Engineer: Which surface of the target does the binder cover?

Analyst: The target is a DUF4864 domain-containing protein from Rhodobacterales. The binder, an 85-residue helical minibinder, covers a largely hydrophobic patch on its helices and the neighbouring strands. The structures and binding effects here are all computed, with no experimental measurement behind them.

Engineer: The target sequence is: MTRILALMTALMLFATPAGAQSREIEGVIADQFEKFRADDFAGAFDHASPMIQGIFGSAENFGMMVRNGYPMVHRPKVFRFLDLKDAAPEMQQIVEVEDMDGRSFLLRYDMIETENGWKINGVQILPPPDVAA

The starting binder is: DEDLLELFYKLQNKFDGGPAIFFFFIMMLQDKYKEVKDKNPKEAKKIKKKIKKLKKEFKKHAKLYEDDDYYKELYKKQLKVIEEQ

Computed backbone of the complex, before any changes:
Amino acid sequence: MTRILALMTALMLFATPAGAQSREIEGVIADQFEKFRADDFAGAFDHASPMIQGIFGSAENFGMMVRNGYPMVHRPKVFRFLDLKDAAPEMQQIVEVEDMDGRSFLLRYDMIETENGWKINGVQILPPPDVAA
Amino acid sequence: DEDLLELFYKLQNKFDGGPAIFFFFIMMLQDKYKEVKDKNPKEAKKIKKKIKKLKKEFKKHAKLYEDDDYYKELYKKQLKVIEEQ
Repeated sequence: MTRILALMTALMLFATPAGAQSREIEGVIADQFEKFRADDFAGAFDHASPMIQGIFGSAENFGMMVRNGYPMVHRPKVFRFLDLKDAAPEMQQIVEVEDMDGRSFLLRYDMIETENGWKINGVQILPPPDVAA
Repeated sequence: DEDLLELFYKLQNKFDGGPAIFFFFIMMLQDKYKEVKDKNPKEAKKIKKKIKKLKKEFKKHAKLYEDDDYYKELYKKQLKVIEEQ
């Protein structure tokens, strides 16, 4: 029993660095979605990076932008995490989101690590195939 | 106060993919214009020029998505709000 417990602990320690980062990033984005679903714009704004917080100035301004420009983020029906890519100094998390009308979107979350944890430093809606950026 | 137009261009690389950034900054500039129009006519005139520039860019951005029914309707709704100011 003691040897099995020690082995399980050691395996968790060796497996945690990459899995812990992915779980932290997913946790931040998932929590922000839950905050938006509840219209808790202060809580959602807390996940924004210092740069994004400085630009919008308040949770009210940030909430206005999200409701009007990202309705699939304000009311996500279903979301799932896809690729996570290293784009130093950021990580780029691809998220598939279905809105309440059943339309699917691919979003790119630009994530940056701060002294207060992972923060959202940008969100892009990936364009339809027939529209170039 | 940081220049809102400079902030707009800085953000466009982070939030490009919908009308949100155009709508947000145009509304903020319109609010700023209302705040200063009677107190500082020179500043109000500069803000009005920035609003005009961003409205023009917003309409150009909207044309990139005119074949997508979702974005077409979203842009139409937001243009209506902006023009009612």

Each step mutates the baseline, the best design so far. What about binder Tyr70 to Phe? This helix 4 tyrosine rests against target Met72, Arg103 and Phe105.

Analyst: The modelled interaction gets stronger, so this becomes the baseline. Phe70 keeps those partners and adds target Pro71, although binder Asp68 loses its salt bridge to target Arg103. This mostly nonpolar spot probably suits a ring with no hydroxyl to bury.

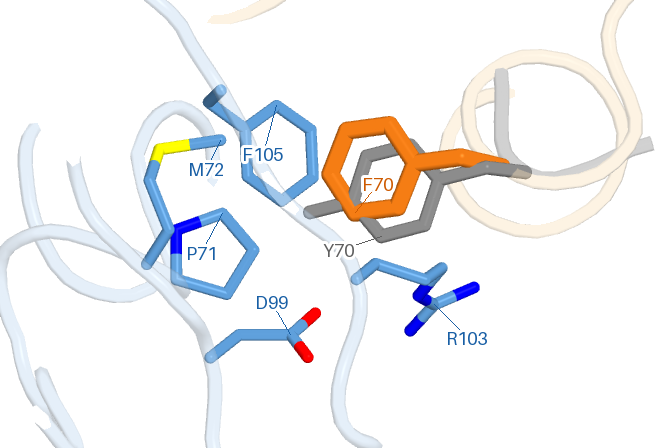
Binder Tyr70 to Phe near target Pro71, Met72, Arg103 and Phe105, with the old side chain gray, the new one orange and target residues blue. Here and below, any dashes link polar atoms that lie close in one sampled model; some don't hold up in repeat predictions, and the text doesn't count them.

Engineer: Next is binder Phe15 to Met, in helix 1. The ring touches target Ile52, Phe56, Met65, Tyr70 and Gly122.

Analyst: It is predicted to be tolerated, with no gain, and Phe15 stays. Methionine gives up target Ile52 and Phe56 but holds the rest, and the binder's Asp68 salt bridge returns. A flexible hydrophobic chain seems an adequate substitute.

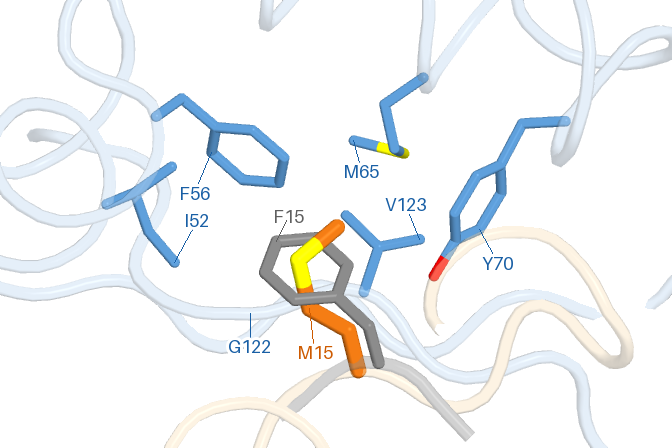
Binder Phe15 to Met among target Ile52, Phe56, Met65 and Tyr70.

Engineer: And binder Lys10 to Glu with Phe70 to Tyr? Lys10 has no steady partner, while Phe70 meets target Pro71, Met72, Arg103 and Phe105.

Analyst: Computed binding goes down, and both are dropped. The binder's placement is too uncertain to describe contacts. The restored hydroxyl is a suspect, given the first step, but this pair cannot separate the mutations.

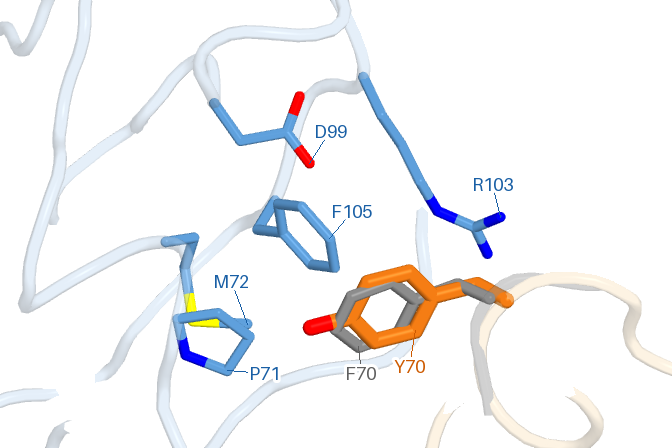
Binder Phe70 to Tyr beside target Pro71, Met72, Arg103 and Phe105.

Engineer: Suppose binder Lys10 to Glu comes with Leu7 to Val instead. Leu7 leans on target Ile55.

Analyst: Predicted binding is about the same, so the baseline stands. Val7 still reaches target Ile55, and Glu10 grazes target Met51. Since glutamate appears acceptable here, tyrosine is the likelier cause of the previous loss.

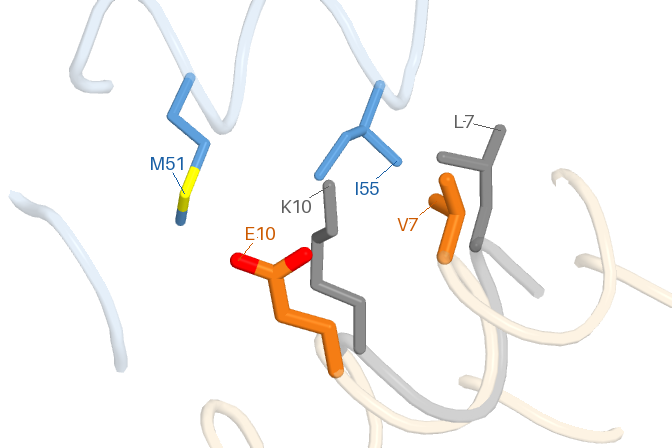
Binder Leu7 to Val and Lys10 to Glu, with target Met51 and Ile55.

Engineer: What does binder Ala20 to Gly do? That helix 2 alanine sits against target Met65, Gly69 and Tyr70.

Analyst: The modelled interaction gets much stronger, and Gly20 is carried forward. Glycine only brushes target Met65 and Gly69, but binder Pro19 now settles onto target Gly69 and Tyr70. Removing the methyl may let that loop approach more closely. This comes despite binder Asn13 losing a hydrogen bond to target Gln124, and binder Phe15 leaving target Tyr70.

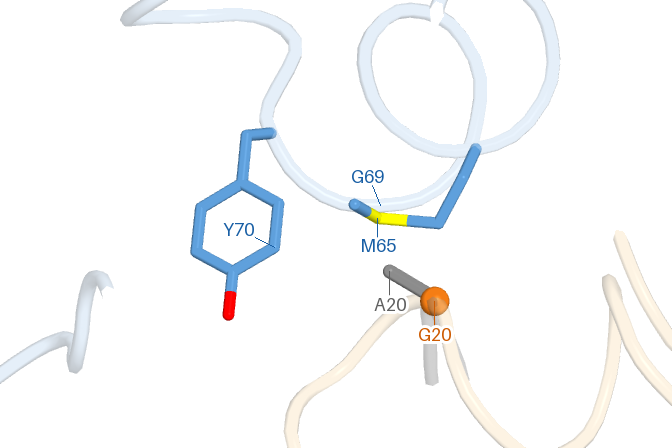
Binder Ala20 to Gly facing target Met65, Gly69 and Tyr70.

Engineer: How about binder Asp16 to Gly, in the nearby loop? The aspartate makes only glancing contact with target Gln124.

Analyst: That design is less likely to bind, by the model, so Asp16 stays. Glycine grazes the same residue, and some packing even appears elsewhere, such as binder Leu11 on target Phe56. The contacts don't explain the loss; glycine may make this loop too flexible.

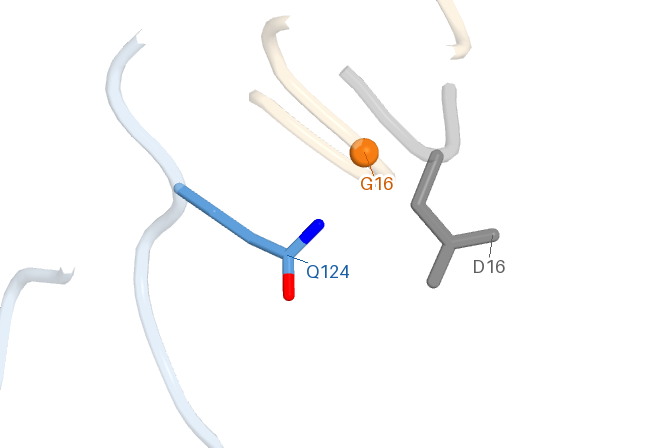
Binder Asp16 to Gly near target Gln124.

Engineer: Then binder Phe23 to Gln, in helix 2, where the ring lies against target Asn68?

Analyst: Computed binding falls sharply, and the mutation is discarded. Gln23 keeps that contact and adds a hydrogen bond to it, while binder Pro19 slips off target Tyr70. A hydrogen bond, which has to compete with water, probably cannot replace the ring's broad nonpolar face.

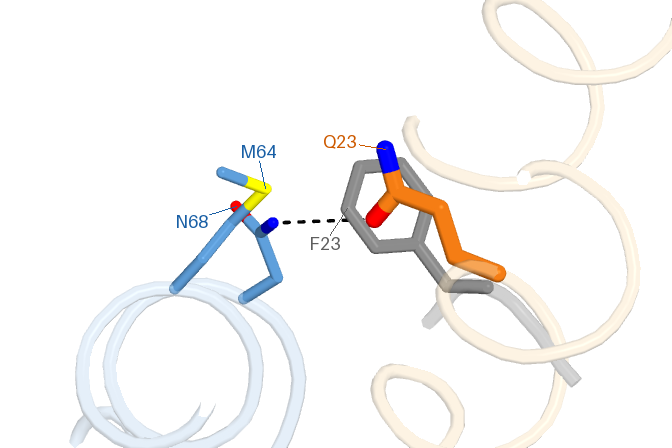
Binder Phe23 to Gln beside target Met64 and Asn68.

Engineer: What happens with binder Pro19 to Arg? The loop proline rests on target Gly69 and Tyr70.

Analyst: The modelled interaction gets weaker, so proline remains. Arginine leaves those partners and hydrogen bonds to the backbone of target Ile125. Proline's compact, rigid ring likely both fits the surface and steadies the loop.

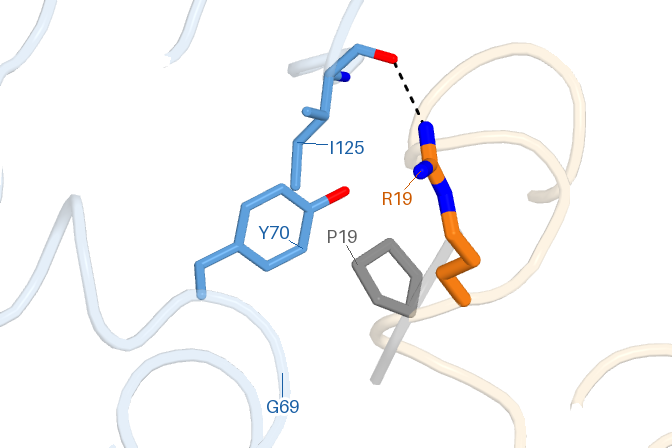
Binder Pro19 to Arg with target Gly69, Tyr70 and Ile125.

Engineer: Consider binder Phe70 to His, replacing the ring against target Pro71, Met72, Arg103 and Phe105.

Analyst: It is predicted to be severely damaging, and Phe70 is retained. Histidine keeps target Arg103 and Phe105 and hydrogen bonds to the backbone of target Ser104, but loses Pro71 and Met72. As with tyrosine, polarity seems a poor match for this spot.

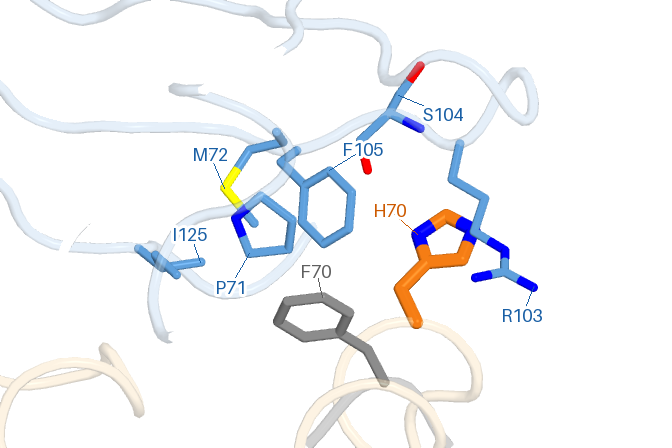
Binder Phe70 to His among target Pro71, Met72, Arg103, Ser104 and Phe105.

Engineer: And binder Val81 to Ile, late in helix 4? Valine has no consistent contact with the target.

Analyst: Computed binding goes up, and Ile81 joins the baseline. It just reaches target Asn68, and binder Phe23 gains target Met64, though binder Phe15 loses target Ile52 and binder Pro19 loses target Gly69. The extra carbon may improve packing around Phe23, but the contacts leave the reason uncertain.

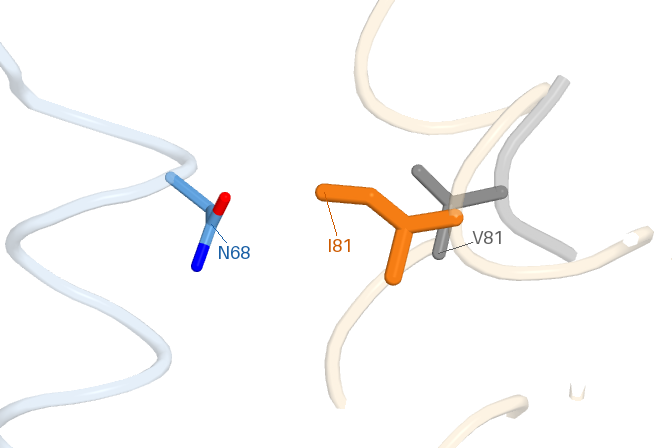
Binder Val81 to Ile near target Asn68.

Engineer: What of binder Lys10 to Ile? The lysine still has no regular partner on the target.

Analyst: Predicted binding is essentially unchanged, and Lys10 stays. Isoleucine finds no partner either, so its hydrophobic surface presumably has nothing to cover.

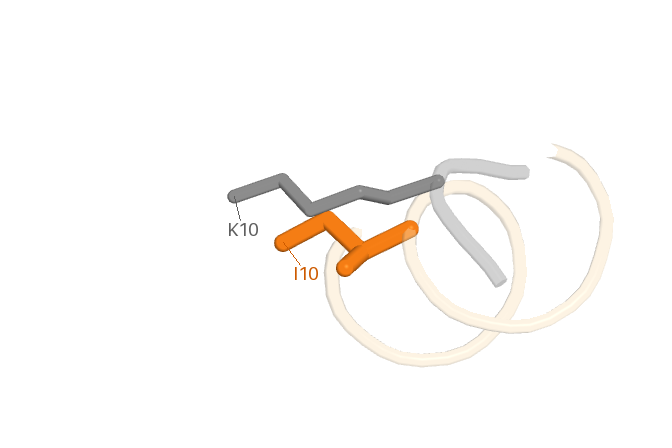
Binder Lys10 to Ile, with no target residue close enough to draw.

Engineer: Now binder Gly20 to Trp together with Tyr71 to Phe. Gly20 skims target Met65 and Gly69, and Tyr71 skims target Ile125.

Analyst: The result is far less likely to bind, by the model, and neither is kept. Trp20 presses on target Met65, Gly69 and Tyr70, and Phe71 on target Ile125. But the binder shifts, pulling its Pro19 off target Tyr70 and its Phe23 off target Met64. Tryptophan may wedge the surfaces apart, which would fit glycine's advantage over alanine, though Phe71 could contribute.

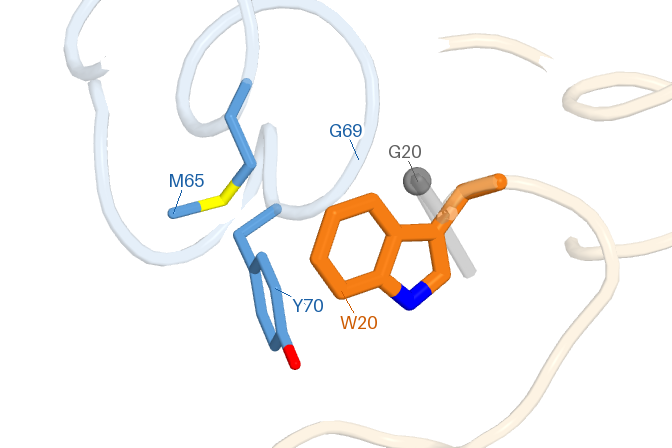
Binder Gly20 to Trp against target Met65, Gly69 and Tyr70.

Engineer: How does binder Asp16 to Gly fare on this baseline, where the aspartate has no steady target contact?

Analyst: The modelled interaction again gets weaker, so Asp16 remains. Glycine brushes target Gln124, and binder Lys14 gains a salt bridge to target Glu90, but binder Pro19 loses target Tyr70. The repeated loss suggests that aspartate helps shape the loop.

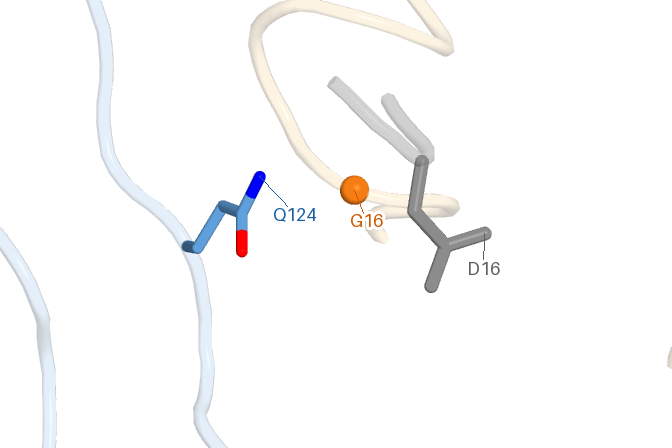
Binder Asp16 to Gly near target Gln124, with the old binder laid onto the new pose.

Engineer: What about binder Lys14 to Ala, in helix 1, with Glu83 to Asn, in helix 4? Neither holds a steady target contact in the baseline.

Analyst: The pair is predicted to be advantageous, and both are carried forward. Ala14 forms a backbone-to-backbone hydrogen bond with target Val123, while Asn83 stays clear of the target. Binder Leu7 and Lys10 pick up target Ile55, and binder Phe15 regains target Ile52. A shorter side chain may seat helix 1 better, but neither mutation can be credited alone.

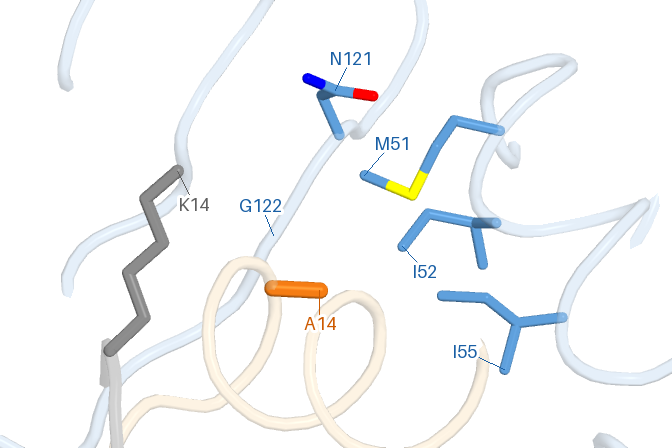
Binder Lys14 to Ala near target Met51, Ile52, Ile55, Asn121 and Gly122, with the old binder laid onto the new pose.

Engineer: Next is binder Phe23 to Gly. The ring now covers target Met64 and Asn68.

Analyst: Computed binding goes down steeply, and Phe23 stays. Glycine holds neither partner, and the loss spreads: binder Ala14 loses its hydrogen bond, Phe15 leaves target Met65, and Pro19 leaves target Tyr70. Alongside the glutamine result, this suggests the ring helps anchor the whole interface.

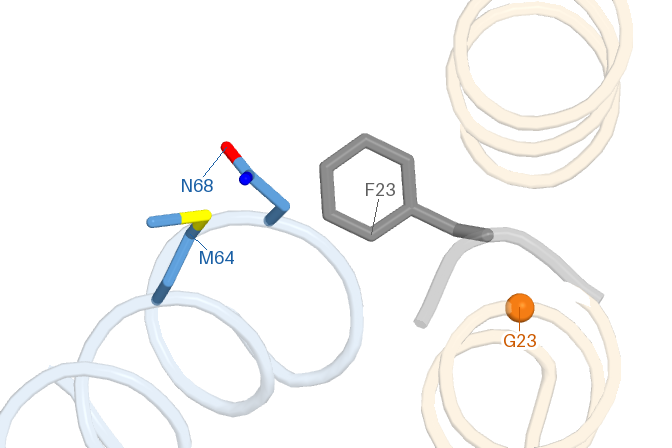
Binder Phe23 to Gly beside target Met64 and Asn68.

Engineer: And binder Phe15 to Asn? The phenylalanine nestles among target Ile52, Phe56, Met65, Tyr70 and Val123.

Analyst: It is predicted to be damaging and is not kept. Asparagine abandons that cluster and merely grazes target Asp110, and binder Ala14's hydrogen bond disappears. Since methionine is tolerated, this pocket seems to need hydrophobic bulk more than an aromatic ring.

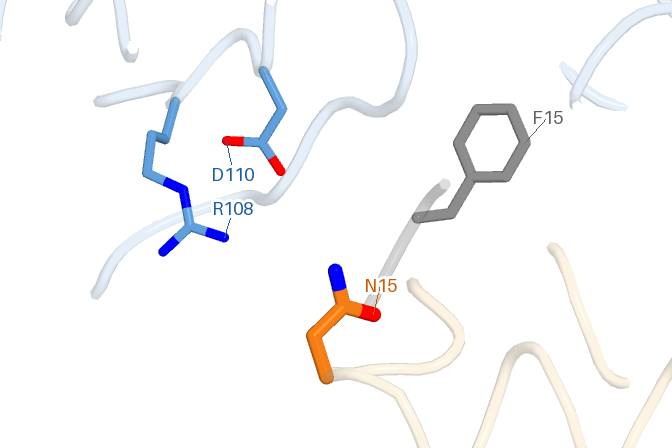
Binder Phe15 to Asn near target Arg108 and Asp110, with the old binder laid onto the new pose.

Engineer: Take binder Ala14 to Tyr with Phe70 to Tyr. Ala14 bonds to the backbone of target Val123, and Phe70 touches target Pro71, Met72, Arg103 and Phe105.

Analyst: The modelled interaction gets much weaker, so the baseline holds. Tyr14 loses the backbone bond and only brushes target Asp110 and Gln124, while binder Tyr70 loses target Pro71. Crowding at 14 and the hydroxyl at 70 are both plausible causes, and their shares are unknown.

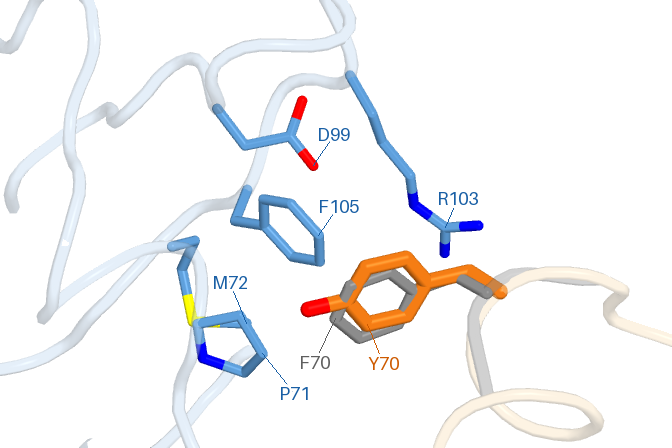
Binder Phe70 to Tyr with target Pro71, Met72, Arg103 and Phe105.

Engineer: What does binder Leu7 to Asp do? The leucine lies against target Ile55.

Analyst: The design is more likely to bind, by the model, and becomes the baseline. Asp7 still touches target Ile55 and gains no new partner, so the contacts don't account for the improvement. This position at the interface's edge apparently need not be hydrophobic.

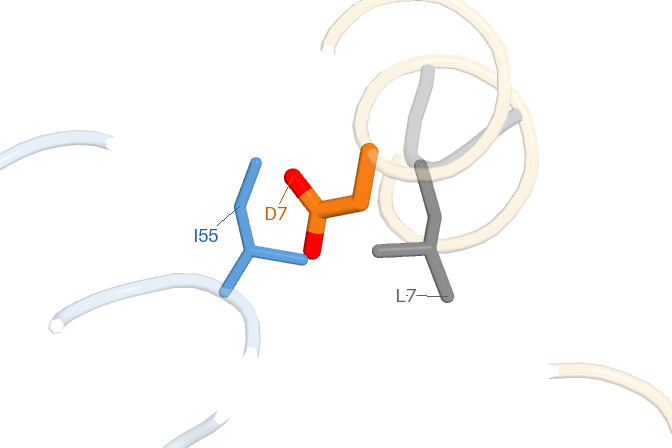
Binder Leu7 to Asp beside target Ile55.

Engineer: Which design is best overall?

Analyst: That one, with Asp7, Ala14, Gly20, Phe70, Ile81 and Asn83 replacing the starting residues. Its predicted binding is far stronger than the starting design's, and its interface is modelled with confidence.

Its sequence is: DEDLLEDFYKLQNAFDGGPGIFFFFIMMLQDKYKEVKDKNPKEAKKIKKKIKKLKKEFKKHAKLYEDDDFYKELYKKQLKIINEQ

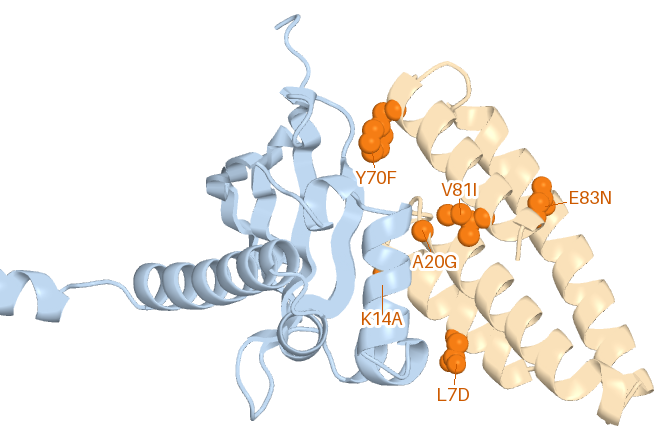
The whole final complex, with the target pale blue, the binder pale orange and side chains that differ from the start as orange spheres.

Engineer: So what does this target want from a binder?

Analyst: The predictions favor hydrophobic anchors. Binder position 15 needs a large nonpolar side chain among target Ile52, Met65, Tyr70 and Val123. Phenylalanine is preferred at binder 23, over target Met64 and Asn68, and at binder 70, against target Pro71, Met72, Arg103 and Phe105. Binder Leu11 and Phe24 also cover the patch around target Phe56, though neither is varied here.

Between the anchors, the predictions favor a close fit: binder Gly20, Pro19 against target Tyr70, Asp16 in the loop, and possibly a small residue at 14 beside the target's strand. Toward the edges, they prefer binder Asp7 and Ile81, while position 10 seems permissive. They argue against polar replacements at the anchors, even ones that add a hydrogen bond, against glycine at binder 16 or 23, and probably against bulk at 14 or 20.